# A helical minibinder against a ParB/Sulfiredoxin domain protein

The target, a ParB/Sulfiredoxin domain-containing protein from Aeromicrobium: MVRLPRLGPKLAAPPTDLDDSSQERLDEFLRMAGDAKVVSTRRLLWLAVVFAGPLKLKDQSNVKRAGETMVLTPHTVVMTPQEHVGVAKVSYYLEQLEAGEQLKAARITDAGRDAGLWHLDGLHRLLAARIMGESLEADVYR

The starting binder, 76 residues long: SGKEIYEGLSPDQKEYYNRMLAYLTKVYKQAAKGQRKYIAKWFRAEMAEEYGEDLSEEDIELLADYLIEQVEEALQ

A model of the two together, with the target as the first chain:
Amino acid sequence: MVRLPRLGPKLAAPPTDLDDSSQERLDEFLRMAGDAKVVSTRRLLWLAVVFAGPLKLKDQSNVKRAGETMVLTPHTVVMTPQEHVGVAKVSYYLEQLEAGEQLKAARITDAGRDAGLWHLDGLHRLLAARIMGESLEADVYR
Amino acid sequence: SGKEIYEGLSPDQKEYYNRMLAYLTKVYKQAAKGQRKYIAKWFRAEMAEEYGEDLSEEDIELLADYLIEQVEEALQ
């Protein structure tokens, strides 16, 4: 079994604005990933405005499809319990976005006004969209 | 105090701090209140990594407290 790396390369500095160019974010992702097959989600947080948190805040096994969608902008804060992501999977979706393709909607849990939005499915698509400065639709679960 | 620690940082260290302040302020504005505590924990970890070779753990904690206080004040 291959041991997952603890942390990927550190960003040189946090962005000064969430609207920084998509080319700068793409270049930083490629630099940070290097030859790695897996990177810590934490190392992508500056690029994607997605924060790791414990899953215990919401029992996602009991959520139901709410029958609505929302648009996750690059600035919408989304929490994820997933601590690692595959570089190849993020890169695959980046290539699709560069080709002008629309990504399949993510699934998110709306845990209410206090707990906010949590990733249920589609993290690699979400990260790719945010690196490219694009919005991603999401099916809402409650 | 965290303010005194900030004032003693080098120009490059202040630049990093001020980028964190601006970024965290924008993120806190968008975040649900219950998400803020996890975001703050993440930022404290980043500060420990960034300043760990130059500052004691105690001073980093004071500096991080100062950062969070400034963010919360800016949002009131």
């Amino acid at each position: 079994m291959v041991r997952l790396p603890r942390l990927g390369p550190k960003l040189a500095a946090p962005p000064t604005d969430l609207d920084d160019s998509s080319q700068e974010r793409l270049d930083e992702f490629l630099r940070m990933a290097g030859d790695a097959k897996v990177v810590s989600t934490r190392r992508l947080l500056w690029l994607a405005v997605v924060f790791a948190g414990p899953l215990k805040l919401k029992d996602q096994s009991n959520v139901k499809r709410a029958g609505e969608t929302m648009v996750l902008t690059p600035h919408t804060v989304v929490m994820t319990p997933q601590e690692h992501v595959g570089v190849a999977k993020v890169s695959y979706y980046l290539e699709q976005l560069e080709a002008g393709e629309q990504l399949k909607a993510a699934r998110i849990t709306d845990a209410g006004r206090d707990a906010g939005l949590w990733h249920l499915d589609g993290l690699h698509r979400l990260l790719a969209a945010r690196i490219m400065g694009e919005s991603l639709e999401a099916d809402v679960y409650r | 105090s965290g303010k005194e620690i900030y004032e003693g940082l080098s120009p490059d260290q202040k630049e990093y701090y001020n980028r964190m302040l601006a970024y965290l302020t924008k993120v806190y504005k968008q975040a649900a209140k219950g998400q803020r505590k996890y975001i703050a924990k993440w930022f404290r970890a980043e500060m420990a990594e960034e300043y760990g070779e130059d500052l004691s753990e105690e001073d980093i904690e004071l500096l991080a407290d100062y950062l969070i206080e400034q963010v919360e004040e800016a949002l009131q």

Binder helix 2 follows a proline-rich target loop around P14 and P15. Helix 3 crosses target R42, R43, L45 and W46, and its start meets target V77, M79 and D114 to L117.

All structures and effects on binding here are computed, not measured. Each design makes swaps in the template, the best binder so far. Because swaps come in groups, explanations are inferences.

## Helix 3 and the target's arginines

Problem 1. Binder G34 and Q35 hydrogen-bond to the backbone of target D114 and L117, while binder E46 pairs with target R42 and R43. What do G34S, Q35M and E46V do?

Solution. Computed binding goes down sharply, and no reliable pose emerges. Methionine lacks glutamine's hydrogen-bonding amide and valine cannot form salt bridges, so either loss may matter.

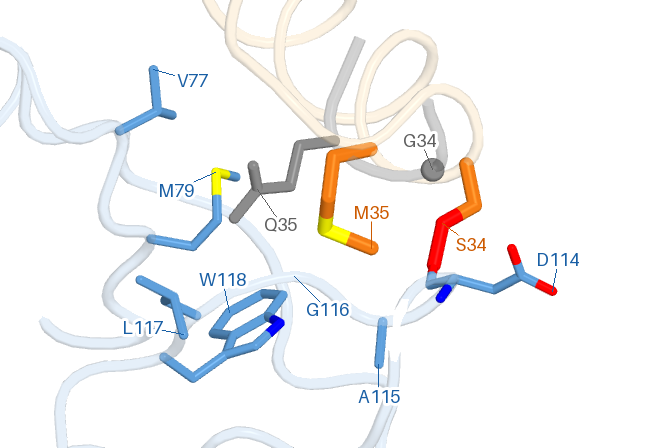
Q35M and G34S near target M79, D114 and L117, with old side chains gray, new ones orange and target residues blue. Here and below, any dashes link polar atoms that lie close in one sampled model; the text goes by what most predictions agree on, which may be fewer bonds.

Problem 2. Binder R19 lies against target A13, P14 and T16, binder W42 against target R42, L45 and W46, and binder E49 pairs with target R43. How do R19H, W42F and E49S fare?

Solution. The design scores below the template. Histidine loses target T16, phenylalanine trades target L45 and W46 for F51 and A52, and serine gives up the salt bridge. The smaller side chains probably cover the site less well.

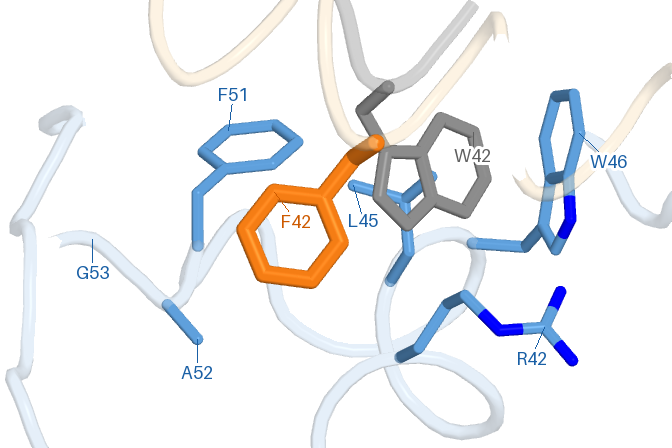
W42F among target R42, L45, W46 and F51.

Problem 3. Binder A31 rests on target V77, with binder W42 and E49 placed as before. What follows from A31F, W42L and E49D?

Solution. Predicted binding is greatly reduced, and the binder's placement is uncertain. Phenylalanine may crowd the turn, or the shorter leucine and aspartate may fail to reach their partners.

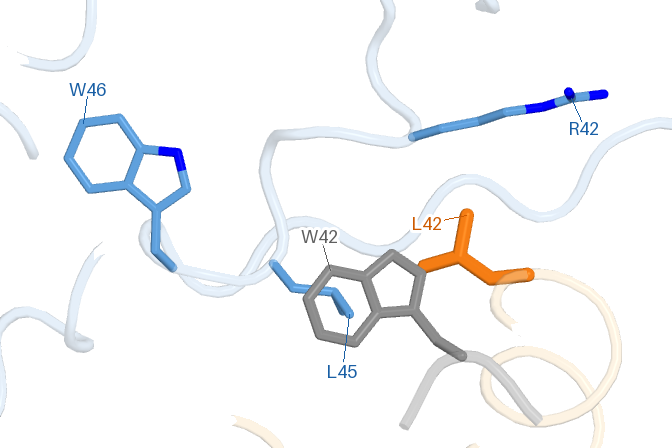
W42L beside target R42, L45 and W46.

Problem 4. Binder W42 and E46 both touch target R42 and W46, while binder E53 has no lasting partner. What about W42R, E46L and E53G?

Solution. Computed binding goes up, and this becomes the template. The pose shifts: binder Y38 gains target A52 and binder I39 gains target V50, while helix 2 leaves target L18 and F51. The new arginine sits near the like-charged target R42, and the other new residues make no steady contact. The gain may therefore come from reseating the binder.

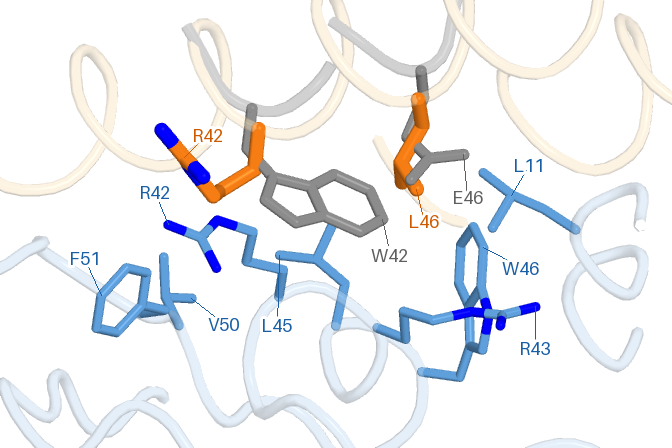
W42R and E46L near target R42, R43, L45 and W46.

## Helix 2 and the proline-rich loop

Problem 5. Binder R19 now touches target P14, binder Y23 hydrogen-bonds to the backbone of target L45 and W46, and binder K33 grazes target D114. Do R19K, Y23M and K33P help?

Solution. Predicted binding is greatly improved, and all three swaps enter the template. Methionine fits against target P15, L45 and W46, lysine has no steady partner, and proline brushes target R113 and D114. Binder L46 and E50 gain target R43. Flexible methionine may suit this nonpolar patch, and proline may steady the start of helix 3.

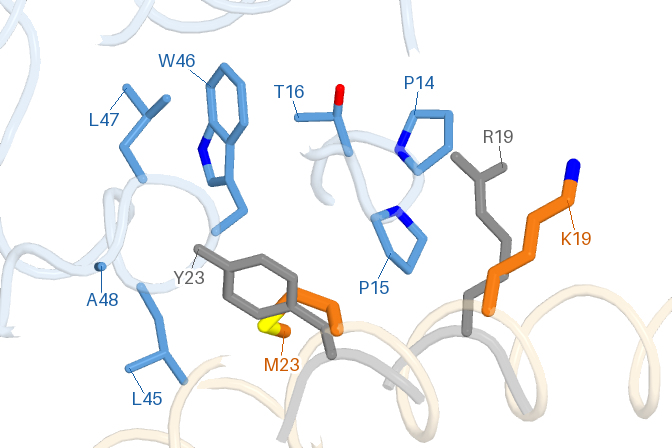
Y23M and R19K near target P14, P15, L45 and W46.

Problem 6. Binder M20 covers target P14 and P15, binder Q30 touches target H75, and binder G53 skims target R6, L7 and L11. What comes of M20Q, Q30N and G53P?

Solution. Predicted binding is essentially unchanged, so the template stays. Glutamine keeps target P14 and asparagine keeps target H75, while binder M23 gains target T16, perhaps offsetting the lost contact with target P15.

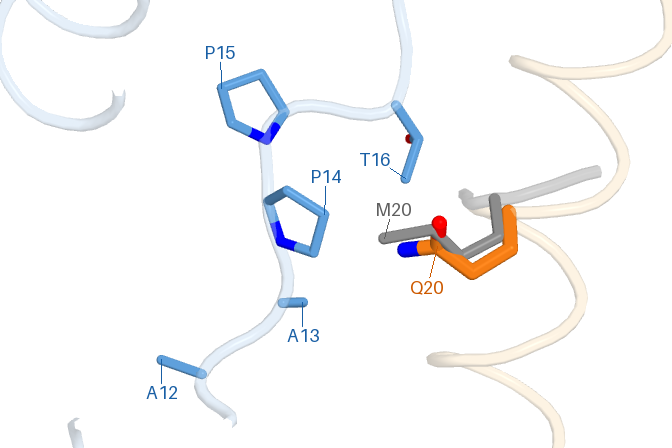
M20Q beside target P14, P15 and T16.

Problem 7. Binder Q13 and K19 lack steady partners, and binder E50 forms a salt bridge with target R43. Where do Q13M, K19V and E50Y lead?

Solution. The design scores far below the template, in a shifted pose. Valine reaches target A13, but tyrosine only grazes target K10 and L11. Binder E49 takes over the salt bridge, apparently without making up for the packing lost by binder I39 and L46.

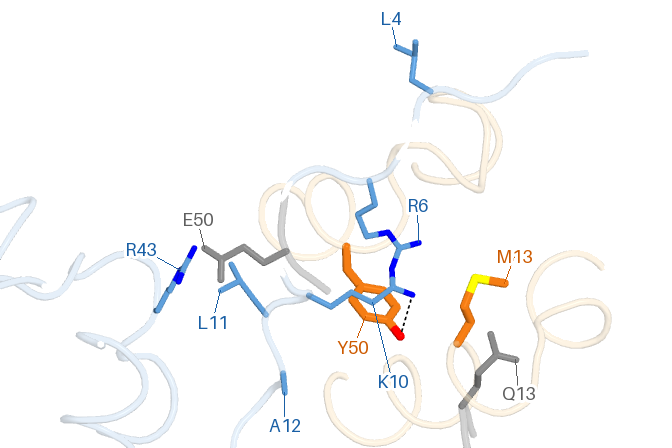
E50Y and Q13M near target R6, K10, L11 and R43.

## Along helix 3 and the turn before it

Problem 8. Binder Q35 nestles by target V77 and M79 and bonds to the target L117 backbone. Binder E50 pairs with target R43, and binder D54 brushes target R6. What happens with Q35I, E50Q and D54I?

Solution. The combination is computed to be very unfavorable, with no dependable pose. It removes both a hydrogen-bonding side chain and the charge facing target R43, each a plausible anchor.

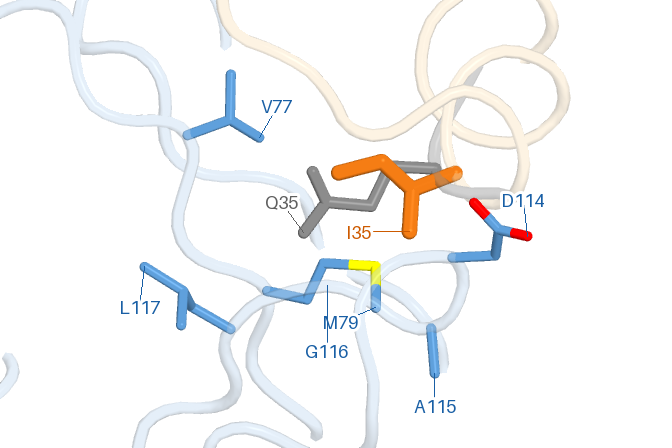
Q35I near target V77, M79 and L117.

Problem 9. Binder K19 has no steady partner, binder I39 touches target L45 and V50, and binder R42 lies against target R42. What is the effect of K19L, I39V and R42E?

Solution. Computed binding goes down steeply. Glutamate does pair with target R42, and leucine reaches target P14, but the pose shifts. Valine loses target L45, and the salt bridges from binder K26 to target D17 and binder E50 to target R43 break. A new charge pair seems not to repay these losses.

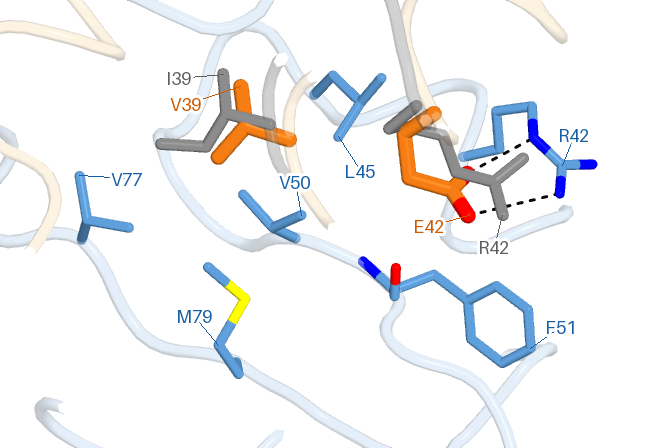
R42E and I39V near target R42, L45, V50 and F51.

Problem 10. Binder Q30 touches target H75, while binder A31 and D54 lightly meet target V77 and R6, respectively. How does a design with Q30N, A31I and D54F do?

Solution. It scores far below the template and finds no trustworthy pose. Q30N was tolerated in design 6, so suspicion falls on bulk at position 31 or the hydrophobic replacement at 54.

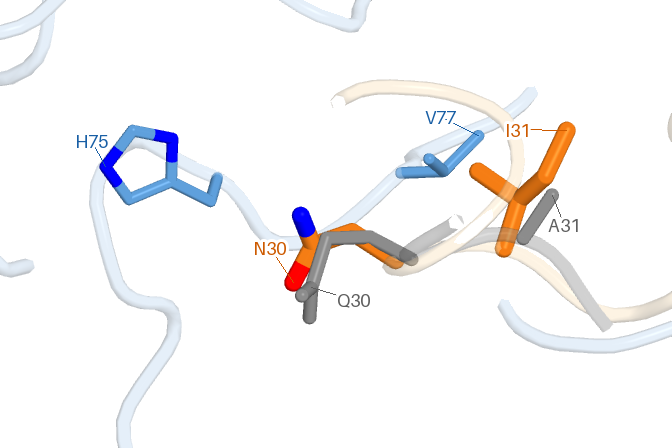
Q30N and A31I, overlaid on the template's pose, near target H75 and V77.

Problem 11. Binder M23 touches target P15, L45 and W46, binder R42 meets target R42, and binder L46 lies on target R43 and L45. What do M23Y, R42Q and L46G bring?

Solution. Predicted binding is much reduced, and the pose moves. Tyrosine bonds to the target W46 backbone, and glutamine to that of target T41, R42, V49 and F51. Yet glycine gives up leucine's packing and may loosen the helix, and binder E50 loses its salt bridge. New hydrogen bonds do not guarantee a better predicted fit.

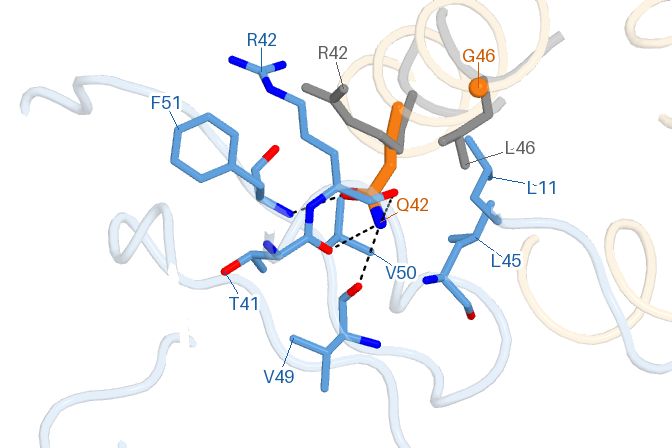
R42Q and L46G near target T41, R42, L45 and F51.

## The flanks of the interface

Problem 12. Binder S10 has no lasting contact, binder Y16 rests on target L11, and binder M20 on target P14 and P15. What results from S10Y, Y16F and M20L?

Solution. Computed binding goes up, making this the template. Tyrosine lies against target R6, phenylalanine spans target L11 and P14, and leucine holds target P15. Binder M23 gains target D17, and binder L24 gains target W46. Nonpolar surfaces probably suit the proline rings and leucine of this loop.

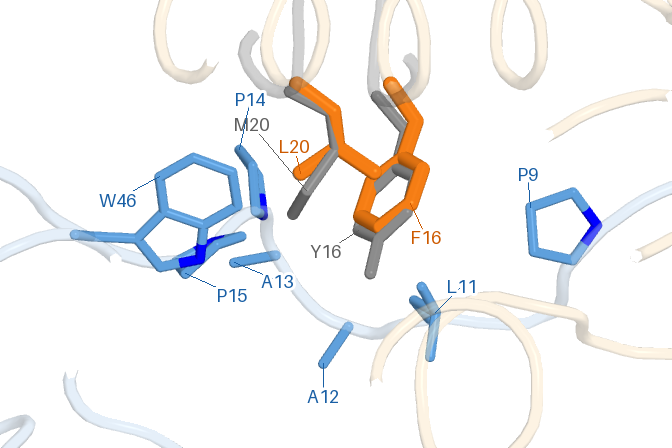
Y16F and M20L near target L11, P14 and P15.

Problem 13. Binder A32 skims target R113 to G116, binder Y38 touches target A52, M79 and W118, and binder R42 lies along target R42 and L45. How do A32N, Y38D and R42L compare?

Solution. The set is computed to be strongly unfavorable. Asparagine bonds to the target R113 backbone, but binder G34 loses its bond to target D114. Leucine keeps only target R42 and aspartate only target M79. A small, charged group is probably a poor substitute for a ring on this nonpolar patch.

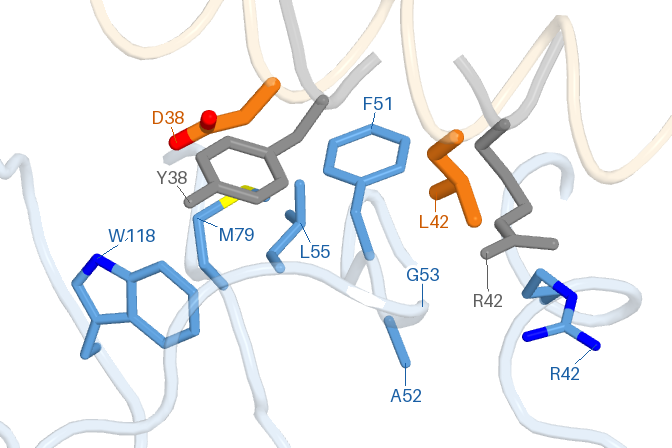
Y38D and R42L near target R42, A52, M79 and W118.

Problem 14. Binder M23 touches target P15, D17 and W46, binder Q35 bonds to target L117, and binder L46 rests on target L45. What about M23L, Q35R and L46N?

Solution. Predicted binding is heavily reduced, leaving the pose unresolved. Arginine may be too long for glutamine's niche, and asparagine too polar for target L45.

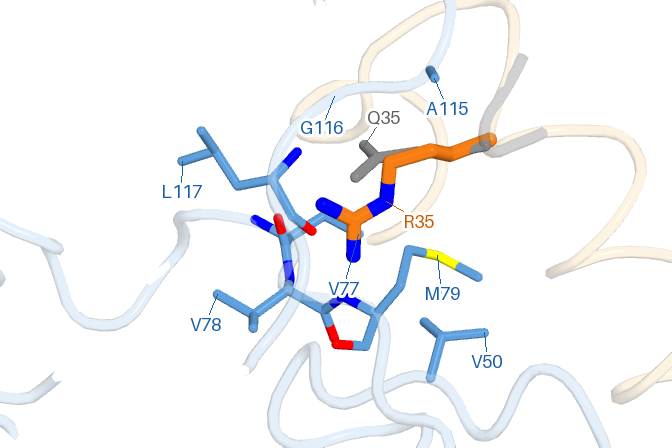
Q35R, overlaid on the template's pose, near target V77, M79 and L117.

Problem 15. Binder G8 has no steady partner, binder K26 pairs with target D17 and D19, and binder L46 covers target L45. What do G8A, K26S and L46A change?

Solution. The design scores far below the template. Serine forms no salt bridges, and the alanine at 46 merely grazes target L11. Losing charge pairing and packing together likely outweighs small gains elsewhere.

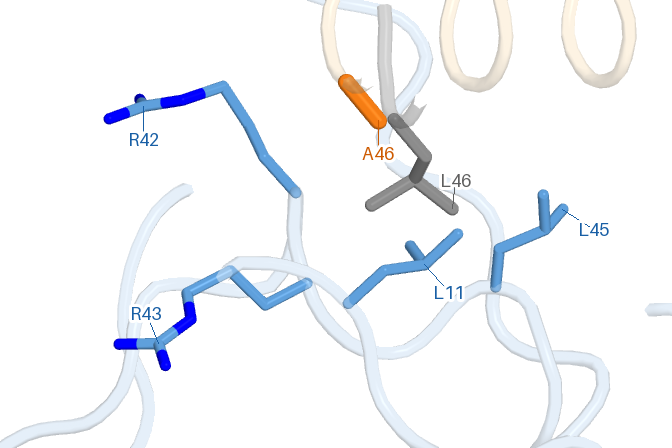
L46A near target L11, R43 and L45.

Problem 16. Binder Q13 and D54 brush the target loop around R6 and G8, and binder A32 skims target R113 to G116. How do Q13V, A32Y and D54L turn out?

Solution. Computed binding goes down markedly. Tyrosine meets target G112, R113 and G116, and leucine meets target L7. However, binder M23 loses target P15 and D17, and binder L24 loses target W46. Bulk at the edges may pry the center loose.

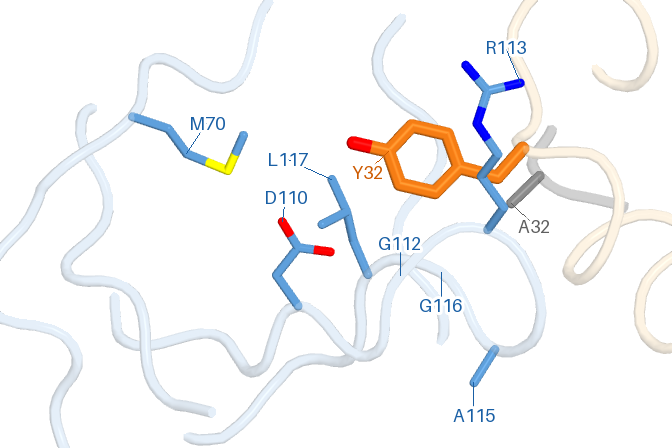
A32Y near target G112, R113 and G116.

Problem 17. Binder Y10 rests on target R6, binder A32 lies near target R113, and binder Q35 bonds to target L117. What follows from Y10W, A32N and Q35I?

Solution. Predicted binding is greatly reduced, with no convincing pose. Every design replacing binder Q35 ends this way, which points to its amide, although it is never swapped alone.

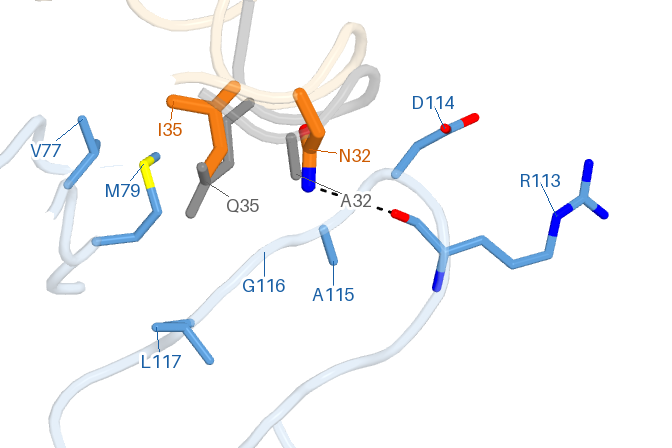
Q35I and A32N near target M79, R113 and L117.

## What this target wants

Design 12 is the best overall, scoring far above the start with a confidently predicted interface. It carries the swaps from designs 4, 5 and 12.

Its sequence: SGKEIYEGLYPDQKEFYNKLLAMLTKVYKQAAPGQRKYIAKRFRALMAEEYGGDLSEEDIELLADYLIEQVEEALQ

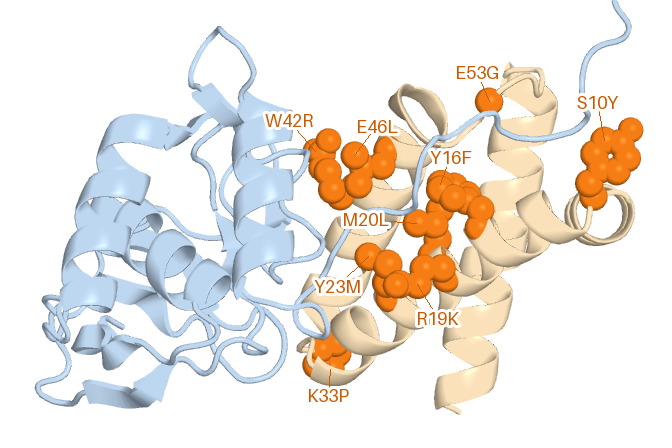
The final complex, with the target pale blue, the binder pale orange and side chains that differ from the start as orange spheres.

The predictions favor a nonpolar face on helix 2, with binder F16, L20, M23 and L24 covering target L11, P14, P15 and W46. On helix 3, they favor aromatic Y38 against target M79 and W118, and sizable hydrophobic residues at 39, 43 and 46 against target L45.

Polar anchors surround this core. Binder G34 and Q35 bond to the backbone of target D114 and L117, binder K26 pairs with target D17 and D19, and binder E50 with target R43. Arginine at binder position 42 is retained despite the nearby like charge, a result the contacts do not fully explain.

With the caution that no swap is tested alone, the predictions argue against enlarging binder A31 or A32, replacing Q35, shrinking Y38 or L46, neutralizing K26 or E50, and making position 54 hydrophobic.